A shallow set of greasy side chains offers a binder little to steer by. The site here, on an SRPBCC family protein from Streptosporangiales, is mostly leucine, valine, alanine and proline, with a cluster of arginines along one helix. Hydrocarbon surfaces are chemically much alike, so how does a 92-residue minibinder settle into one position on them?

The target sequence: MSGAAREVRVTVAHACAAPADRLWETLVDWDLHEQWMVLTRAHGGRGEGATVEAFTGVGRLGFPDTMEITNWRPATRESAGVCEVVHRGSVVRGRGRFDVVPLLGGRSRITWTEWVEPPLGALGRLGWPVAKAPLALLLRRSLRNLGELAQRR

The starting binder: DEEEAAGEIPRALTELSAEILVNADSDDEEVKEEGLALAMTYVAAVITVSLALQYRERHGDTPEARRLVRSALRIALERLGEALEAVRRRRQ

Folding the sequences together gives this model.
Amino acid sequence: MSGAAREVRVTVAHACAAPADRLWETLVDWDLHEQWMVLTRAHGGRGEGATVEAFTGVGRLGFPDTMEITNWRPATRESAGVCEVVHRGSVVRGRGRFDVVPLLGGRSRITWTEWVEPPLGALGRLGWPVAKAPLALLLRRSLRNLGELAQRR
Amino acid sequence: DEEEAAGEIPRALTELSAEILVNADSDDEEVKEEGLALAMTYVAAVITVSLALQYRERHGDTPEARRLVRSALRIALERLGEALEAVRRRRQ
């Protein structure tokens, strides 16, 4: 599906004071997306093969992001969880991965990795080498929000 | 002109990305929030251009597709220019 050598790989992580199973359930309750992910609403199913549809907007600009879950292992209080997706939308292409791991003291950590393919056309490719920083900032802030939401539940 | 935008947009994106990095490394939370706003502008500009280019790829190089691409490039340059100008003003 994807994995071109020109991909930008962005990895961010956040630790929070919620147990791994709670963080996991907050992550994969896609209807909660708009409470933690910047400017994004989502809806979808669970488990390998399920579709997740998200919509991200900034003012009058917006786009759909359709994903298919390709790897699904729920986290428990004691064991790590994994959710992998492939982006099948018209704008965002590539794959994503969430790892949720338990930490000592009833805490947990989530790591979000995105392998994002360059947008089509010369203009997309010219801006692509420097896209890592803005993406990392947006994803890291979203993970902080997710952790805070999971802690309140 | 598409060729002119092809050079101007990447330069603007590169400069904005540098400002995002500077803001992200700050100890000041308000400066970090400003970095987030710049990152949103960056992503929106790339998305706008990408949507127009995808439309042209899908539907062909029609007069409508050309107008959409030209408009997307103009909007992107405007938004990036506004963001960079705001950054420069804060430095005074």

Every structure and outcome below is a computer prediction, with no experimental check. Each mutant is built on the best design so far, the incumbent, and compared with it. At the outset that is the starting binder, which the model cannot place on the target with confidence.

M40V, in the binder's second helix, is expected to raise affinity for the target. A defined complex appears, with V40 resting against the target's loop residue L39. Valine is shorter and less flexible than methionine and may be easier to accommodate, though there is no reliable earlier pose to compare. M40V becomes the incumbent.

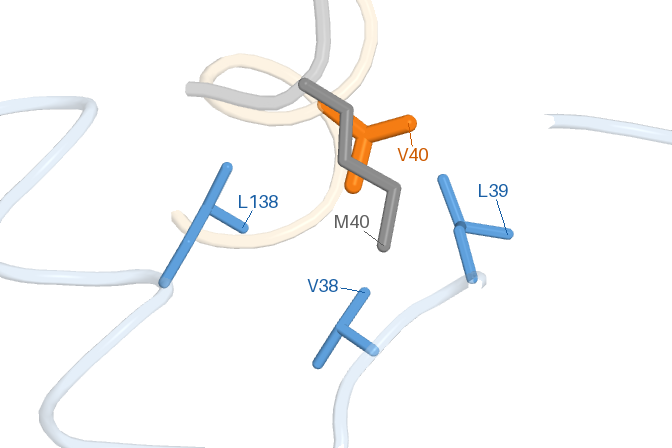
M40V beside target V38, L39 and L138, with the old side chain gray, the new one orange and the target's residues blue. In every panel, a dashed line is a polar contact in that particular model; a bond that most other predictions lack is treated as absent in the text.

When E33P is introduced, the predicted complex is weaker. Binder E33 forms a salt bridge with target R141, and with proline in its place the pose becomes uncertain. Proline removes both the charge and a backbone hydrogen-bond donor in the second helix, and either loss could matter. E33 stays.

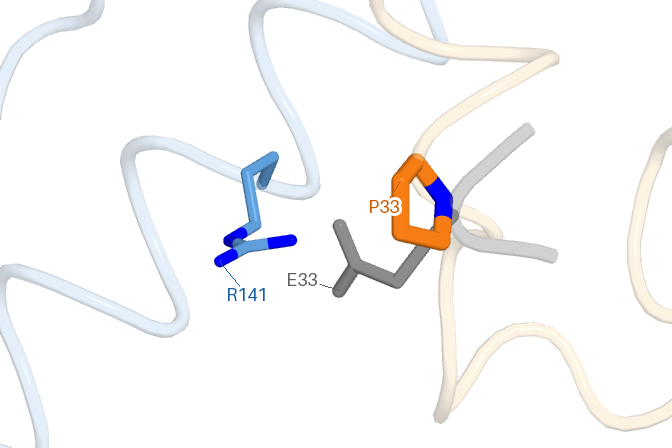
E33P and target R141.

As a variant of the incumbent, L36Y is a weaker binder in the prediction. Binder L36 lies against target L138 and R141. Tyrosine keeps R141, trades L138 for L137 and hydrogen-bonds to R144, while binder V40, I47 and R79 pick up contacts elsewhere. Those gains suggest a shifted fit, and they do not explain the decline. The edit is dropped.

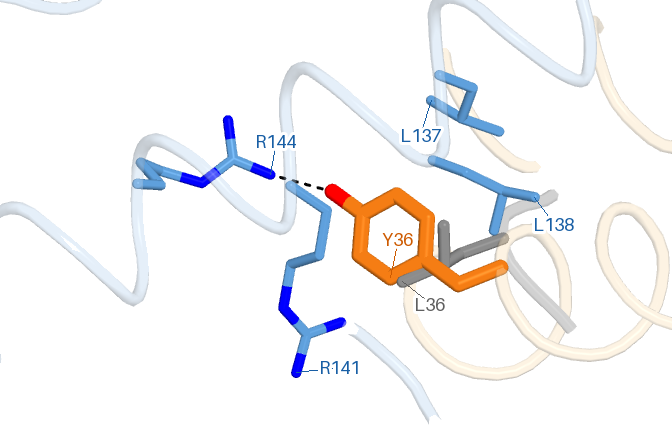
L36Y with target L137, L138, R141 and R144.

Y42F and V43I, applied together, yield a binder modelled as tighter. Phenylalanine keeps the tyrosine's contacts with target V130, A131 and P134, giving up a hydrogen bond to the A131 backbone. Next door, V43 reaches only target L138, whereas I43 also meets P134 and L135. More hydrocarbon against this nonpolar helix plausibly helps, although the two edits cannot be credited separately. Both are kept.

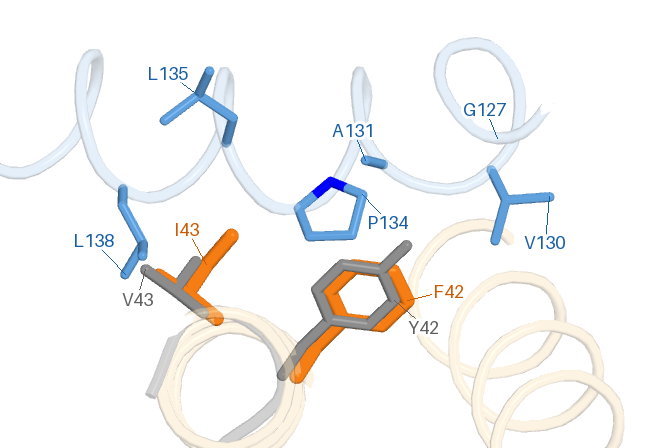
Y42F and V43I with target V130, A131, P134, L135 and L138.

R58E is expected to lower affinity. Binder R58 only grazes target S90, and glutamate finds no lasting partner. Farther along the interface, binder A44 gains target L61, but binder L51 loses F63 and L53 loses L120. The charge reversal may act indirectly, by changing how the helix sits. The incumbent keeps its arginine.

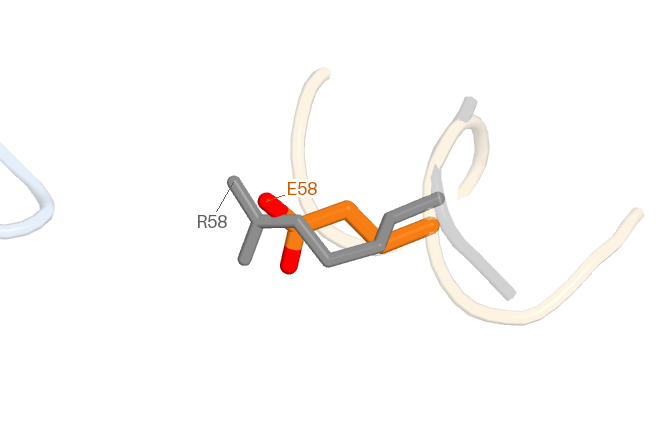
R58E, with the old binder laid onto the new pose and no target residue near enough to draw.

With A24L and L53K introduced, the predicted complex is far weaker. A24, in the binder's first helix, just brushes target L137, and L53, in the second, leans on target L120. The mutant has no trustworthy pose. Leucine may crowd the first spot, or lysine may bring an unwelcome charge to the second; the pair does not tell us which. Neither is kept.

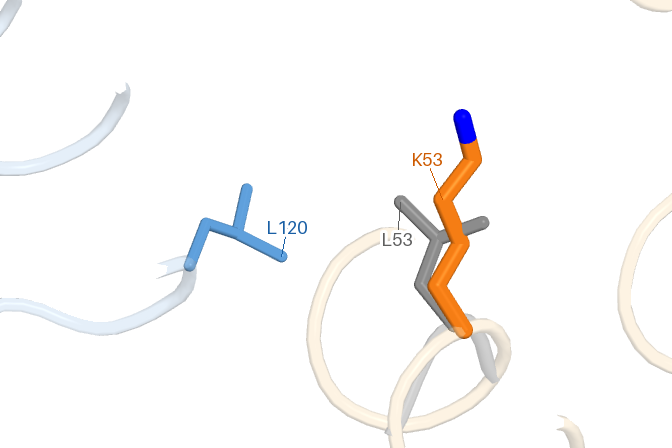
L53K near target L120, with the mutant laid onto the earlier design's pose.

A44L makes a variant that is predicted to bind more strongly than the incumbent. Binder A44 has no consistent contact with the target, and leucine extends just far enough to skim target L39. It may be filling spare room beside a nonpolar loop, but so light a touch is only a partial explanation. L44 is carried forward.

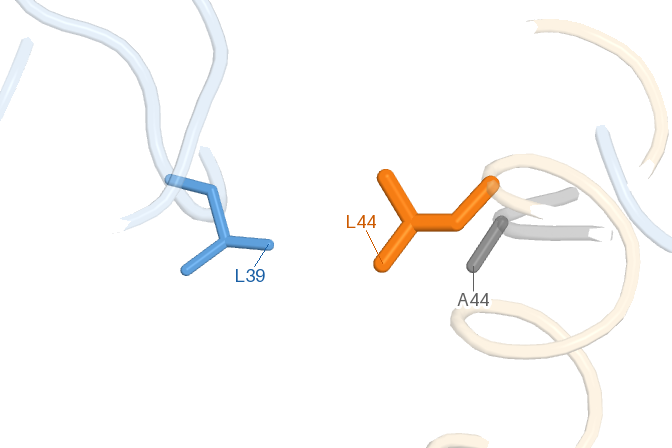
A44L and target L39.

L36F, applied to this binder, yields a design about equal to the incumbent in computed affinity. Phenylalanine preserves the leucine's contacts with target L138 and R141 and adds V38. Evidently an aromatic ring can fit here, so the earlier tyrosine's trouble may lie in its hydroxyl, though the surrounding binder has changed since then. With no clear gain, L36 remains for now.

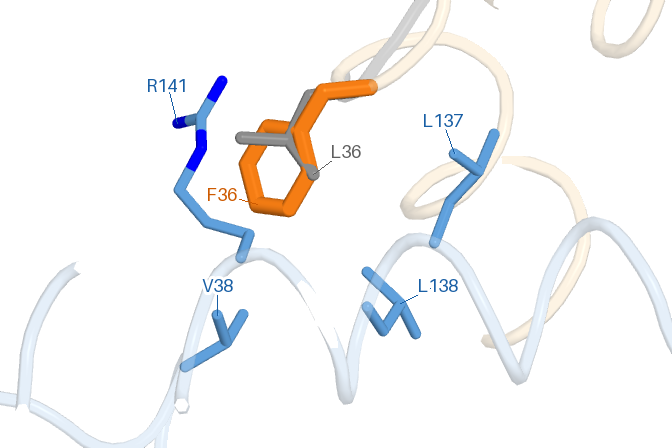
L36F with target V38, L137, L138 and R141.

S50V is expected to strengthen binding. Both serine and valine at this binder position sit against target P119, but valine offers the proline ring a methyl group where serine offers a hydroxyl, probably a better chemical match. Elsewhere, binder L44 settles against target V58 and binder L51 lets go of V91. The mutant takes over as incumbent.

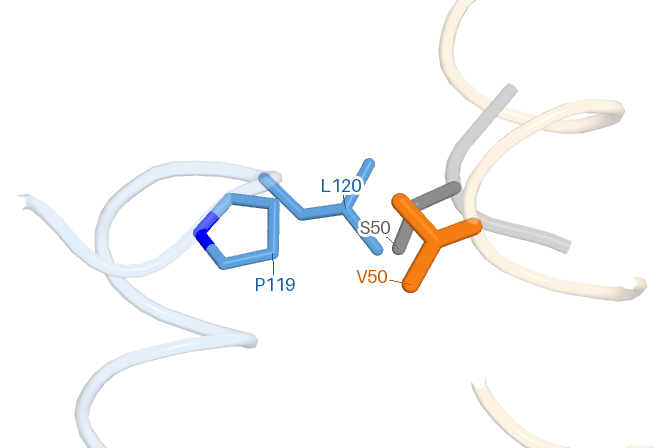
S50V with target P119 and L120.

When G35A and L36F go in together, the modelled complex is tighter. Binder position 35 stays at the fringe of target L137, and F36 again adds V38 to L138 and R141. Binder D25 gains a salt bridge with target R140, while binder K32 comes close to the like-charged R144 and V40 leaves target L39.

Alanine favors a helix more than glycine does, so it may steady this turn. The neutral result for L36F alone points toward G35A, but that test preceded S50V, and G35A is never tried by itself. Both edits enter the incumbent.

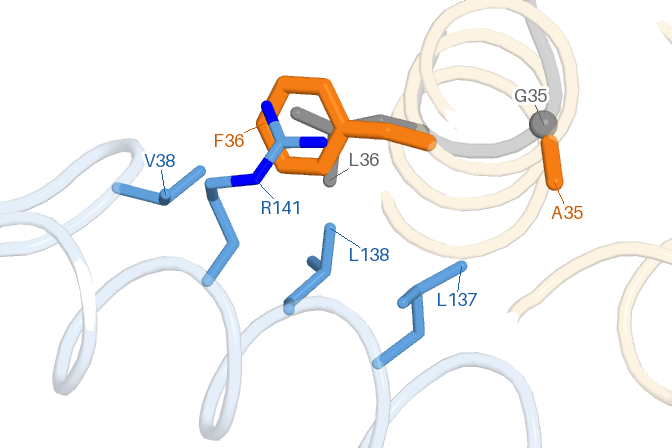
G35A and L36F with target V38, L137, L138 and R141.

The variant carrying S17H and F42G is predicted to be a far weaker binder. In the incumbent, S17 on the first helix hydrogen-bonds to the backbone of target V130 and nestles against V130 and P134, while F42 on the second covers V130, A131 and P134. After the edits, the model finds no convincing placement. Histidine may be too large for the serine's niche, and glycine both removes the ring and loosens the helix, so either could be responsible. Both are discarded.

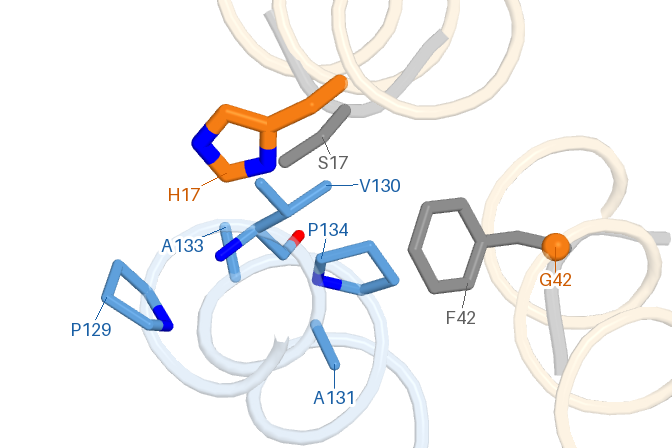
S17H and F42G near target V130, A131 and P134, with the mutant laid onto the earlier design's pose.

L21I and A39S together yield a looser binder in the model. The edited binder residues keep their partners: target A133 for position 21, and P134, L137 and L138 for position 39. Elsewhere, binder S17 slips off P134, and binder L51 exchanges G62 for V91. Serine puts a hydroxyl among nonpolar groups, and isoleucine branches closer to the backbone, so each is a plausible cost. The incumbent stands.

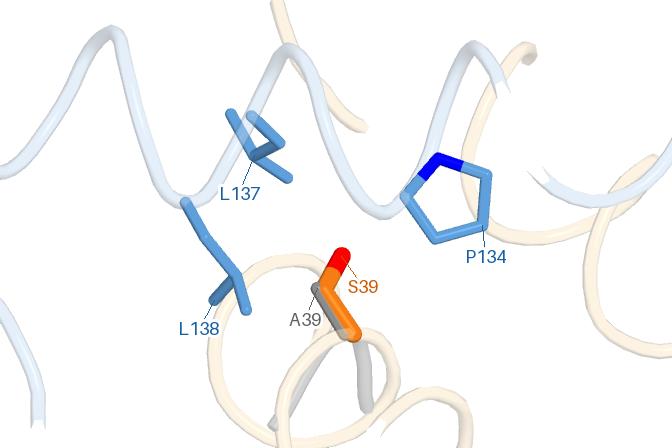
A39S, from the mutant that also carries L21I, with target P134, L137 and L138.

I47W with T48Y is expected to reduce affinity. Binder I47 rests on target F63, and tryptophan reaches V91 as well. Position 48 makes only glancing contact with target L61, whether as threonine or tyrosine. Binder I43 gains P134, and L51 again swaps G62 for V91. The contacts give no clear cause, though two bulky neighbors could be hard to seat against the target's strands. Neither is adopted.

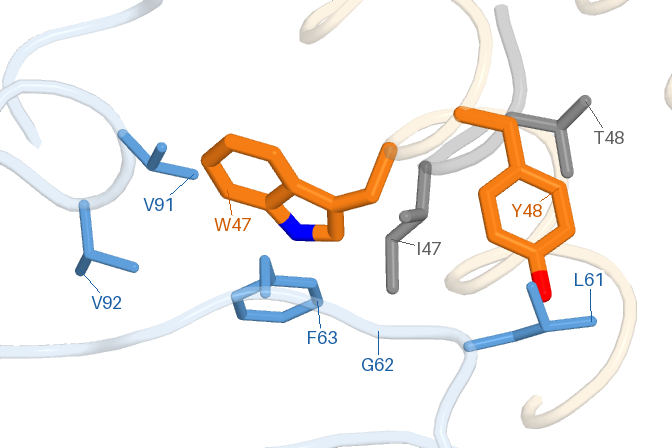
I47W and T48Y with target L61, G62, F63 and V91.

When A39S is introduced alone, the predicted complex is weaker. Serine still meets target P134, L137 and L138, and binder L51 loses G62. This isolates A39S as a liability, probably because a hydroxyl gives up water on burial and these side chains offer no hydrogen bond in return. It could account for the earlier pair's decline, leaving the effect of L21I unknown. A39 stays.

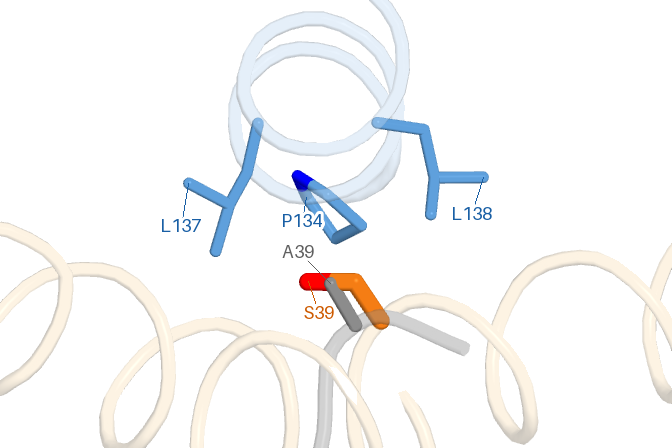
A39S on its own, with target P134, L137 and L138.

As a variant of the incumbent, K32Q with A39S is also computed to bind more weakly. Glutamine removes the binder's positive charge near target R144 and lightly touches R141 and R144. Binder S39 keeps P134 and L138 but loses L137. Any relief from charge repulsion seems insufficient to offset the serine, and K32Q alone is untested. Both edits are set aside.

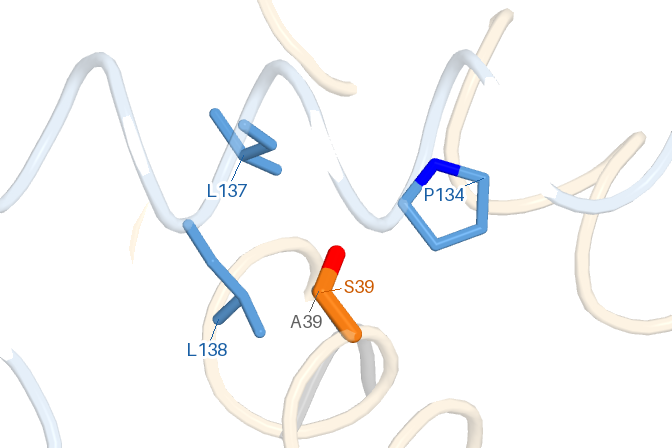
A39S, from the mutant that also carries K32Q, with target P134, L137 and L138.

The best design overall therefore carries G35A, L36F, M40V, Y42F, V43I, A44L and S50V, all in the second helix. It is predicted to bind far better than the start, with a confidently modelled interface.

Its sequence: DEEEAAGEIPRALTELSAEILVNADSDDEEVKEEAFALAVTFILAVITVVLALQYRERHGDTPEARRLVRSALRIALERLGEALEAVRRRRQ

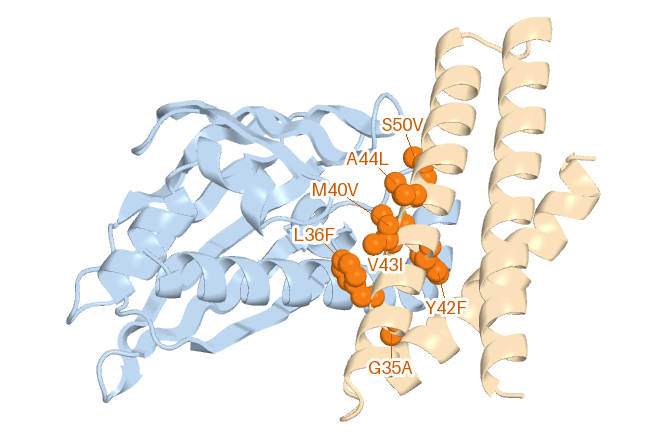
The final complex, with the target pale blue, the binder pale orange and the side chains that differ from the start as orange spheres.

The predictions favor a binder that covers the target's surface from V130 to L138 with well-fitted nonpolar side chains: phenylalanine at binder position 42, isoleucine at 43, a small alanine at 39, and phenylalanine or leucine at 36. From the first helix, I20, L21 and A24 flank this patch, and S17 supplies a hydrogen bond to the target's backbone. Medium-sized aliphatic residues extend the interface, with binder L44, I47, V50, L51 and L53 meeting target V58, F63, P119, G62 and L120, respectively. Valine is preferred to methionine at 40, and alanine at 35 does well alongside F36. At the charged edge, the favored design pairs binder D25 and E33 with target R140 and R141.

The predictions disfavor serine at 39, tyrosine at 36, proline at 33 and glutamate at 58. They also warn against the pairs A24L with L53K, S17H with F42G, and I47W with T48Y, without assigning blame within them. Across this site, they favor modest gains in nonpolar fit over simply adding bulk or hydrogen bonds.